Client: The target is the bacterial ribonuclease VapC: MIAYLDTSVLLRLVLREPGALEDLRSSEALVSSELLAVESLRTIDRLRLHGALSPEEAASRRATVTEWLEAVDLVLLQSPILARASEPLPTPLGTLDALHLATALVWRDRIRQTIVMATHDGGLALAARSFGPTEPIRIRFESGSRSSISRPQGASSTGTANSAATSSRLRRLR

The starting minibinder is: MRDLLARGNRYFIIRNDEGSIRVRGTPSFLLRLYRRLFPKDPERAFLFLYQYLFRRDRPPEVDLD

The two are predicted to dock like this:
């Protein structure tokens, strides 16, 4: 199995959250965008700044991210990926999620292999399934209940961002 | 840590008739890709991986078409 993982998947593994996809280590290949590094490290730093991680814990989690990044094939951002991420989508999707989706689709088209997109983000999972009528991508989606710390919300516009979820929601970090 | 894969921005170019992508690839990916393309020439797969890991003046390319 070749799995594309986004930052939500990596962070749940790094932070040892319930519902982490631990079996991804046994995949034939792991692929992601080079955005994975900056997104994950920025989130760990924000967790440190908010007091959710001590400086020592943050350093340990950064080391774990680095270990994962050495095991993941990272697709560089190039104009074809940026152009693909700019194409209209059938459902709303933030810019960073659109870059992940575009990266997965371009990877599949260039490598000509079936892939599974792994994400804990419902918007990304929906977009990946409903994307374009001719190029479906298999989805491995683990909608943690409200599990894990990773449940940020667009509280300002639609609901309440609660105190707990300071983890990786790309919209908030941008 | 002095990891050979941590030598900066090294990447691998994969090309077909739709275009190319640049990948900072793991050794296992590169080996699997080359074995798929050259199933009867495992030495070529190994030499390509060696070039990617140890001797890089420019990125290696694989043309799938």
């Amino acid at each position: 199995m070749i799995a594309y993982l986004d930052t939500s998947v990596l962070l749940r593994l790094v932070l040892r959250e319930p519902g982490a996809l631990e079996d991804l280590r046994s995949s034939e290949a792991l692929v992601s965008s080079e955005l994975l590094a900056v997104e994950s490290l920025r989130t760990i730093d924000r967790l440190r700044l908010h007091g959710a991680l001590s400086p020592e814990e943050a350093a340990s989690r950064r080391a774990t991210v680095t270990e994962w990044l050495e095991a993941v094939d990272l697709v560089l951002l190039q104009s074809p990926i940026l152009a693909r991420a700019s194409e209209p989508l059938p459902t709303p999707l933030g810019t960073l999620d659109a870059l992940h989706l575009a990266t997965a689709l371009v990877w599949r088209d260039r490598i000509r292999q079936t892939i599974v997109m792994a994400t804990h983000d419902g918007g990304l999972a929906l977009a990946a399934r409903s994307f374009g009528p001719t190029e479906p991508i298999r989805i491995r989606f683990e909608s943690g209940s409200r599990s894990s710390i990773s449940r940020p919300q667009g509280a300002s516009s639609t609901g309440t961002a609660n105190s707990a979820a300071t983890s990786s929601r790309l919209r908030r970090l941008r | 840590m002095r990891d050979l894969l941590a030598r900066g921005n090294r990447y691998f170019i994969i090309r077909n008739d739709e275009g190319s992508i640049r990948v900072r690839g793991t050794p296992s990916f590169l080996l699997r890709l080359y074995r798929r393309l050259f199933p009867k020439d495992p030495e070529r797969a190994f030499l390509f991986l060696y070039q990617y890991l140890f001797r890089r003046d420019r990125p290696p390319e694989v043309d799938l078409d």

Consultant: Every structure and change in binding here is computed, not measured.

Client: Suppose the first step puts Leu5Arg and Val23Ala into the binder. Leu5 grazes target Glu70, and Val23 rests on target Trp107. What happens?

Consultant: Binding would probably weaken sharply, and no reliable complex emerges. Alanine may be too small to cover the tryptophan, though either swap could be responsible.

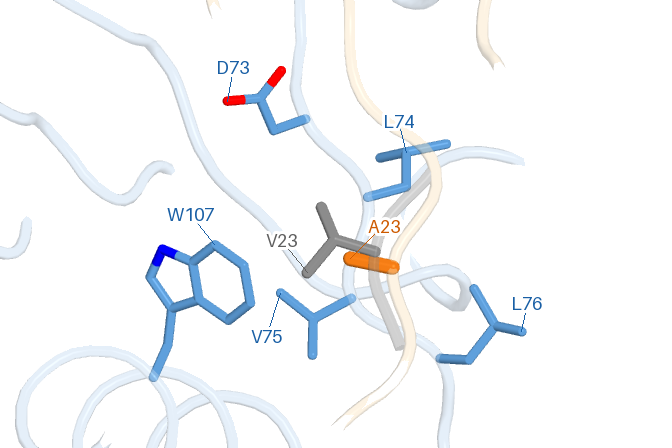
Val23Ala near target Leu74, Leu76 and Trp107, with the old side chain gray, the new one orange and target residues blue. These views use one predicted model apiece and draw its polar contacts as dashes; the description keeps to bonds found in a majority of the models.

Client: Arg24Val, Phe29Ala and Leu64Lys: keep or toss? Arg24 pairs backbones with target Leu74 and touches Leu76, Phe29 lies against target Asp73 and Trp107, and Leu64 meets target Ile111.

Consultant: Toss; predicted binding is far worse, with no trustworthy placement. Removing a ring and putting a charge beside isoleucine could both cost hydrophobic contact.

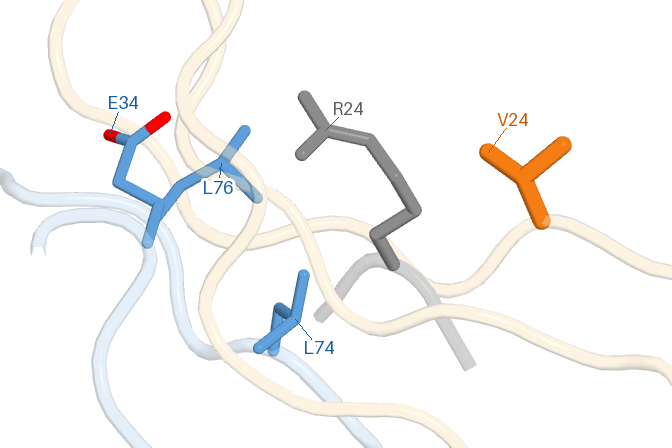
Arg24Val laid onto the earlier pose, near target Leu74 and Leu76.

Client: Evaluate Asn9Pro against the incumbent, the best design so far. Asn9 sits in a loop without lasting target contact.

Consultant: It probably outperforms the incumbent and replaces it. Pro9 makes no steady contact either, but binder Ile14, Asn16 and Gly19 gain hydrogen bonds to target Arg110. Binder Tyr11 leaves target Leu76, and the salt bridges of binder Asp17 and Glu18 disappear. Proline may help indirectly by stiffening the loop.

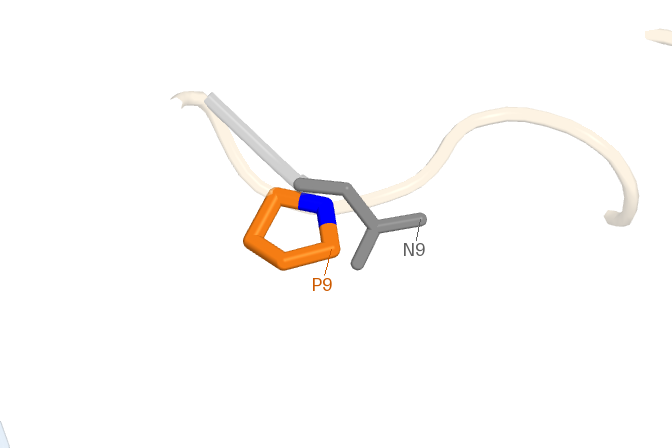
Asn9Pro, with no target residue close enough to draw.

Client: Suppose we add Ile14Val, Glu18Ser and Leu31Val. Ile14 touches and hydrogen-bonds to target Arg110, Glu18 skims target Pro80 and Arg110, and Leu31 has no regular partner.

Consultant: Binding would likely fall steeply, and the binder cannot be placed reliably. Two swaps border Arg110, but this step cannot separate their effects.

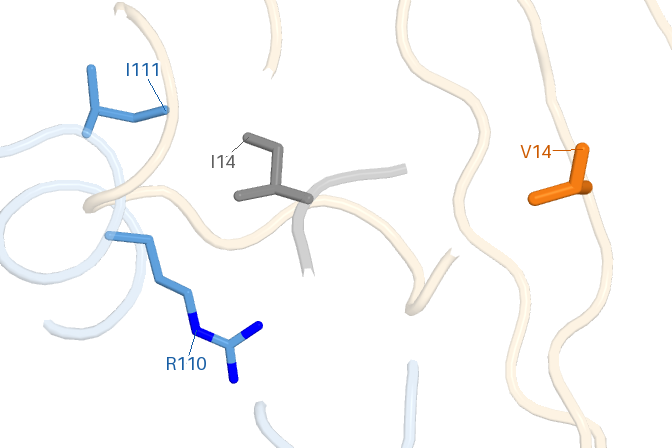
Ile14Val laid onto the earlier pose, near target Arg110 and Ile111.

Client: Glu18Ser alone, at that same light contact: keep or toss?

Consultant: Toss; predicted binding is much worse, again without a dependable complex. Losing a negative charge near target Arg110 may matter in this sequence, though so faint a contact explains little.

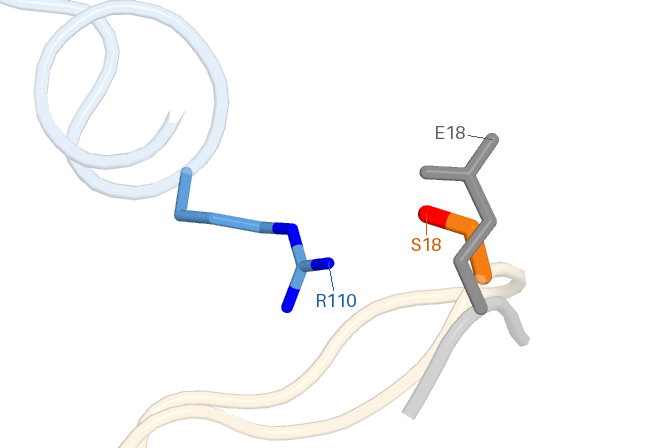
Glu18Ser beside target Arg110.

Client: Evaluate Glu18Ser with Ser20Glu and Arg22Ala. Ser20 brushes target Gln78, Pro80 and Arg110. Arg22 pairs backbones with target Leu76 and leans on Leu76 and Gln78.

Consultant: The trio is predicted to beat the incumbent and carries forward. Ser18 grazes target Arg110, Glu20 hydrogen-bonds to it through its own backbone, and Ala22 preserves the pairing and packing with target Leu76. Binder Tyr11 returns to that leucine, while Ile14 leaves the arginine. Perhaps Glu20 restores negative charge near Arg110, or Ala22 removes a repelling positive one. Either way, the effect of Glu18Ser depends on its company.

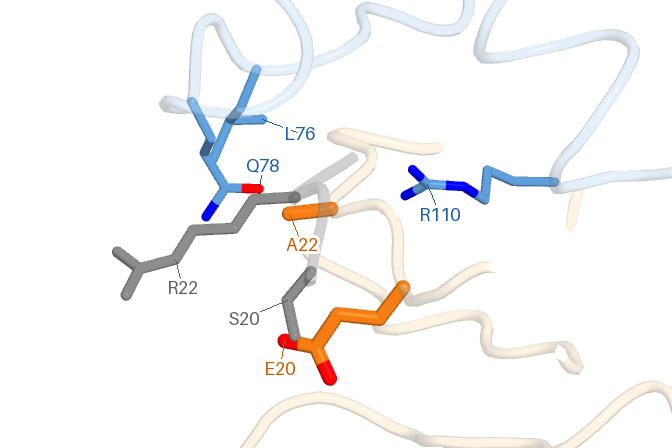
Arg22Ala and Ser20Glu near target Leu76, Gln78 and Arg110.

Client: Suppose Leu5Glu, Asp17Ser and Leu31Val come next. Neither leucine holds a target contact, and Asp17 just reaches target Arg112.

Consultant: Binding would probably weaken greatly. None of the new residues engages the target, and binder Asn16 slips off target Arg112. A disturbed loop or fold is possible, but the contacts hardly explain the size of the drop.

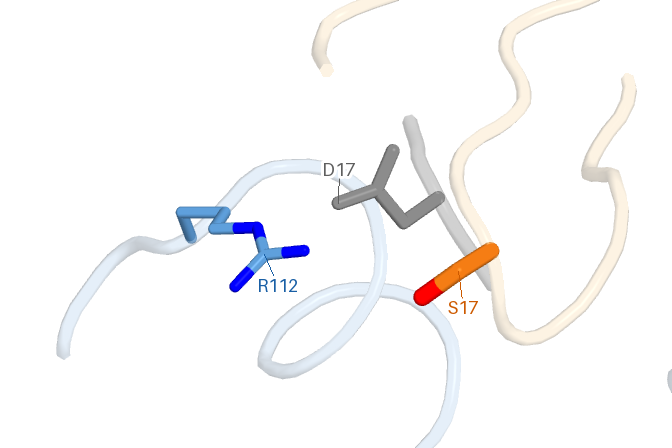
Asp17Ser beside target Arg112.

Client: Ser18Tyr, Arg24Thr and Arg36Asp: keep or toss? Ser18 grazes target Arg110, Arg24 pairs with and rests on target Leu74, and Arg36 hydrogen-bonds to the backbone of target Ile111.

Consultant: Toss; modelled binding is far poorer, with no credible arrangement. Aspartate cannot donate a hydrogen bond as arginine does, which is one possible cause among three swaps.

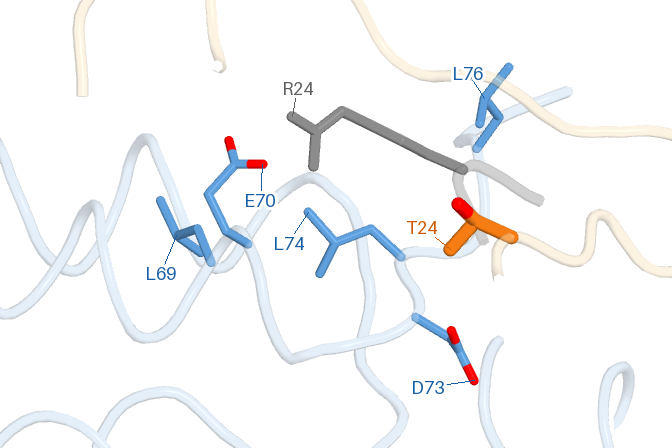
Arg24Thr laid onto the earlier pose, near target Glu70, Asp73 and Leu74.

Client: Evaluate Asn16Thr, Glu20Val and Ala22Pro. Asn16 bonds to the backbone of target Asp109 and touches Arg110 and Arg112. Glu20 bonds to target Arg110, and Ala22 pairs with target Leu76.

Consultant: They probably underperform the incumbent badly, and no convincing complex forms. Proline lacks the backbone NH used in strand pairing, making it a plausible but unproven culprit.

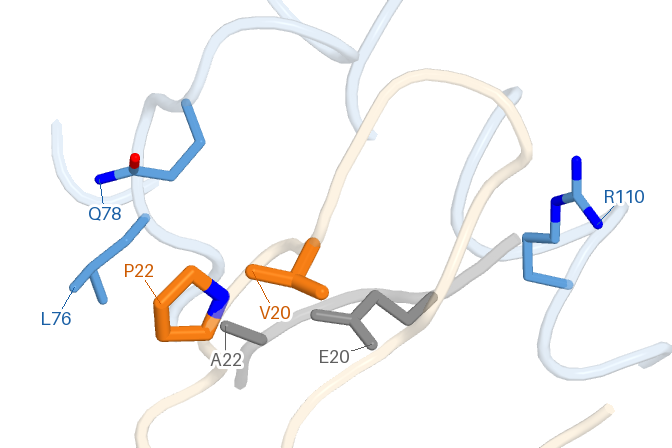
Ala22Pro and Glu20Val near target Leu76, Gln78 and Arg110.

Client: Suppose we introduce Gly8Pro and Ser28Arg. Gly8 has no steady partner, and binder Ser28 lightly touches target Glu28.

Consultant: Binding would likely improve, so both join the incumbent. Pro8 brushes target Glu70, while Arg28 makes no lasting contact. A stiffer loop or longer-range attraction to the target's acidic residues might help, but the contacts do not settle it.

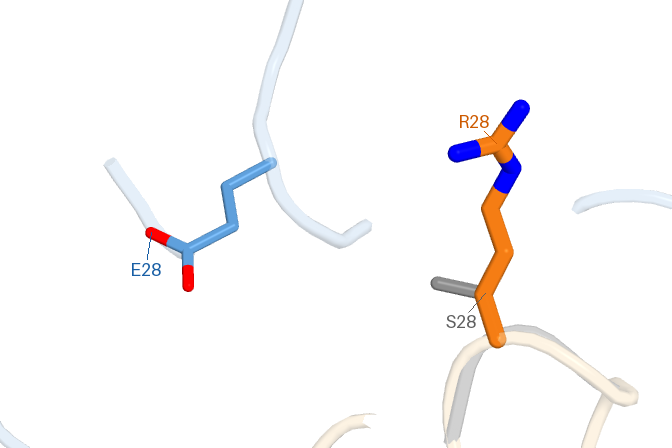
Binder Ser28Arg near target Glu28.

Client: Ser18His and Gly19Val: keep or toss? Ser18 now bonds through its backbone to target Arg110, which Gly19 skims.

Consultant: Toss; predicted binding drops heavily, and the placement is unreliable. This turn may have little room for bulk, or may need backbone angles that glycine adopts easily.

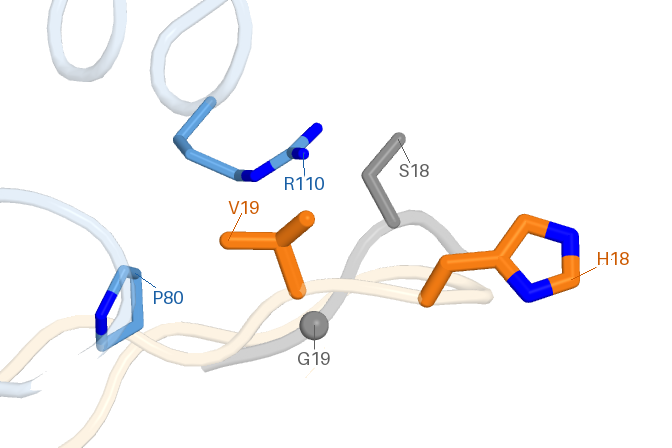
Gly19Val and Ser18His near target Pro80 and Arg110.

Client: Evaluate Asp17Ser alone. Asp17 still only grazes target Arg112.

Consultant: It is expected to fall far below the incumbent. Ser17 grazes the same arginine, but binder Asn16 loses its bond to target Asp109, and binder Arg32 loses target Glu28 and its salt bridge with Asp73. In this sequence, the aspartate may help position its neighbours.

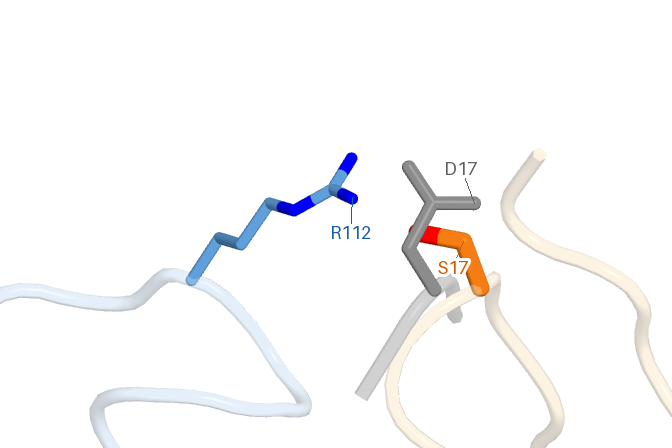
Asp17Ser beside target Arg112.

Client: Suppose we make Tyr11Glu and Phe54Asn. Tyr11 lies on target Leu76, while Phe54 has no steady target contact.

Consultant: Binding would probably be far weaker, with no well-defined complex. Glutamate is a poor partner for leucine, and losing Phe54 could unsettle the binder's own fold.

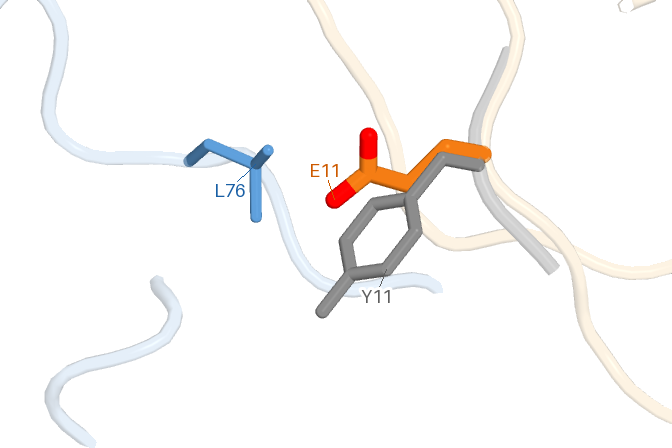
Tyr11Glu beside target Leu76.

Client: Asp3Glu, Ile14Val and Asp17Ser: keep or toss? Asp3 has no target partner, Ile14 now sits against target Ile111, and Asp17 brushes target Arg112.

Consultant: Toss; computed binding is much worse. Glu3 stays unengaged, Val14 meets target Trp107 instead, and Ser17 hydrogen-bonds to target Arg112. Binder Ile21 shifts from target Val75 toward Gln78 and Pro80, and binder Pro9 and Glu20 lose contacts. The new arrangement apparently fails to repay those losses.

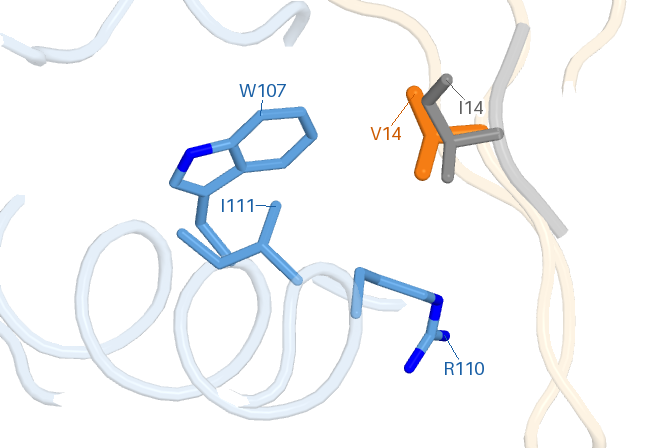
Ile14Val near target Trp107, Arg110 and Ile111.

Client: Evaluate Ile14Val and Asp17Ser with Pro60Val, where the loop proline has no regular target contact.

Consultant: This probably matches the incumbent, which stays. Val14 again meets target Trp107, Ser17 bonds to target Arg112, and Val60 remains unengaged. Binder Ile21 adds target Ile81, and binder Val23 adds target Asp73 and Leu74. Those gains may compensate, but how a swap away from the interface would contribute is unclear.

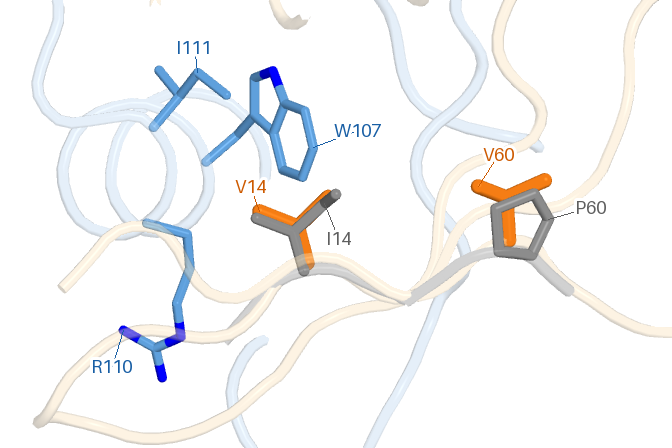
Ile14Val and Pro60Val, with target Trp107, Arg110 and Ile111.

Client: Suppose we try Leu5Glu, Pro27Gly and Leu30Phe, all at helical positions without steady target contacts.

Consultant: Binding would likely weaken substantially. Of the three, only Phe30 reaches the target, grazing Trp107 and Ile111. Binder Phe29 gains target Ile2 and Ala29, but binder Pro9, Ile14 and Glu20 lose their partners. Added bulk or flexibility may shift the helix.

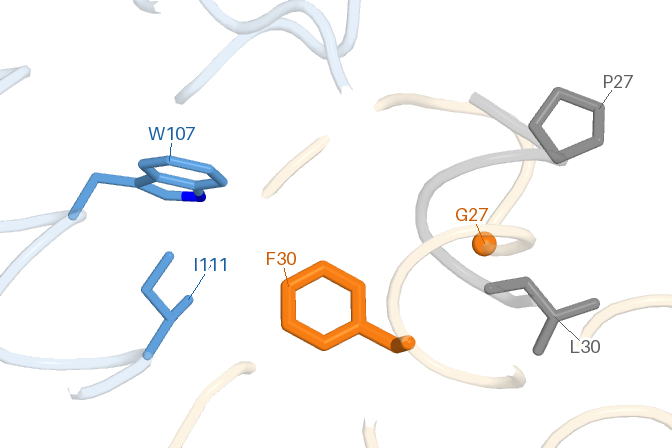
Leu30Phe and Pro27Gly near target Trp107 and Ile111, with the old binder laid onto the new pose.

Client: Ile14Val alone, shortening the side chain on target Ile111: keep or toss?

Consultant: Toss; predicted binding is far worse. Val14 moves to target Trp107, and binder Ile21 and Val23 gain the same contacts as in the Pro60Val combination. Here, however, binder Asn16 and Glu20 lose hydrogen bonds to target Arg110. That may explain why the repacking was tolerated there but not here.

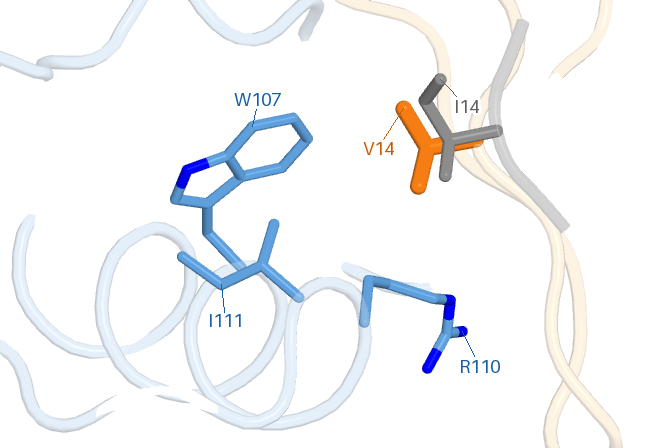
Ile14Val near target Trp107, Arg110 and Ile111.

Client: Evaluate Pro9Gly. Pro9 now rests against target Glu70.

Consultant: It probably trails the incumbent by a wide margin. Gly9 loses that contact, and although binder Thr26 gains packing on target Asp73, binder Ile21, Arg24 and Phe29 lose contacts with target Val75, Leu69 and Ile111, respectively. Since proline also beat asparagine, loop rigidity is a reasonable explanation.

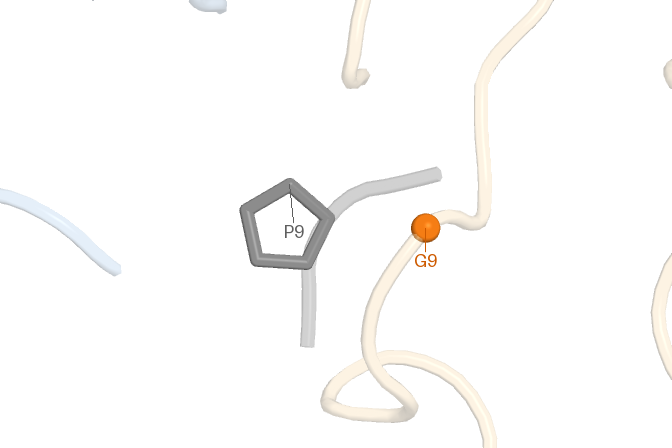
Pro9Gly with the old binder laid onto the new pose and no target residue close enough to draw.

Client: Which design comes out best overall?

Consultant: The one carrying Gly8Pro, Asn9Pro, Glu18Ser, Ser20Glu, Arg22Ala and Ser28Arg. It is predicted to bind far better than the start, with a confidently modelled interface: MRDLLARPPRYFIIRNDSGEIAVRGTPRFLLRLYRRLFPKDPERAFLFLYQYLFRRDRPPEVDLD

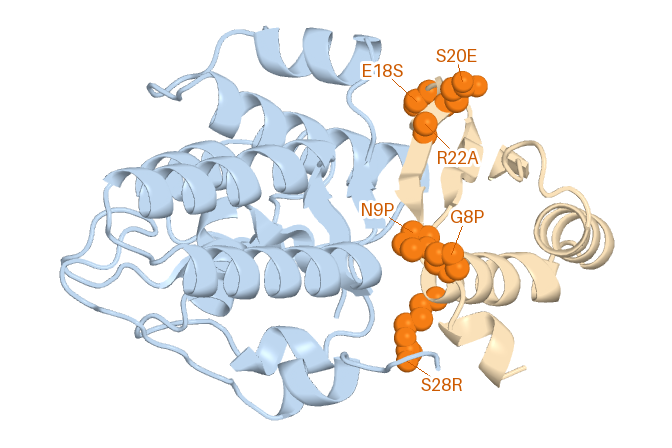
The whole final complex, with the target pale blue, the binder pale orange and side chains that differ from the start as orange spheres.

Client: What does this target want from a binder?

Consultant: The predictions favor a strand that pairs its backbone with target Leu74 and Leu76 through binder positions 24 and 22. Alanine suffices at 22, while Arg24 also forms a salt bridge with target Glu70. Hydrophobic side chains at binder Ile14, Ile21, Val23, Phe29 and Leu64 cover the patch around target Trp107 and Ile111, and binder Tyr11 covers target Leu76.

Around target Arg110, they favor a compact turn offering hydrogen bonds from Asn16 and the backbones of Ser18 and Glu20, with Asp17 retained. Binder Thr26 and Arg32 supply polar partners for target Asp73, Arg36 bonds to the backbone of target Ile111, and proline suits position 9.

They argue against glycine at 9 and against Ile14Val or Asp17Ser alone. More tentatively, since these swaps came in groups, they discourage shrinking or charging the hydrophobic contacts, crowding the turn, or putting proline in the pairing strand.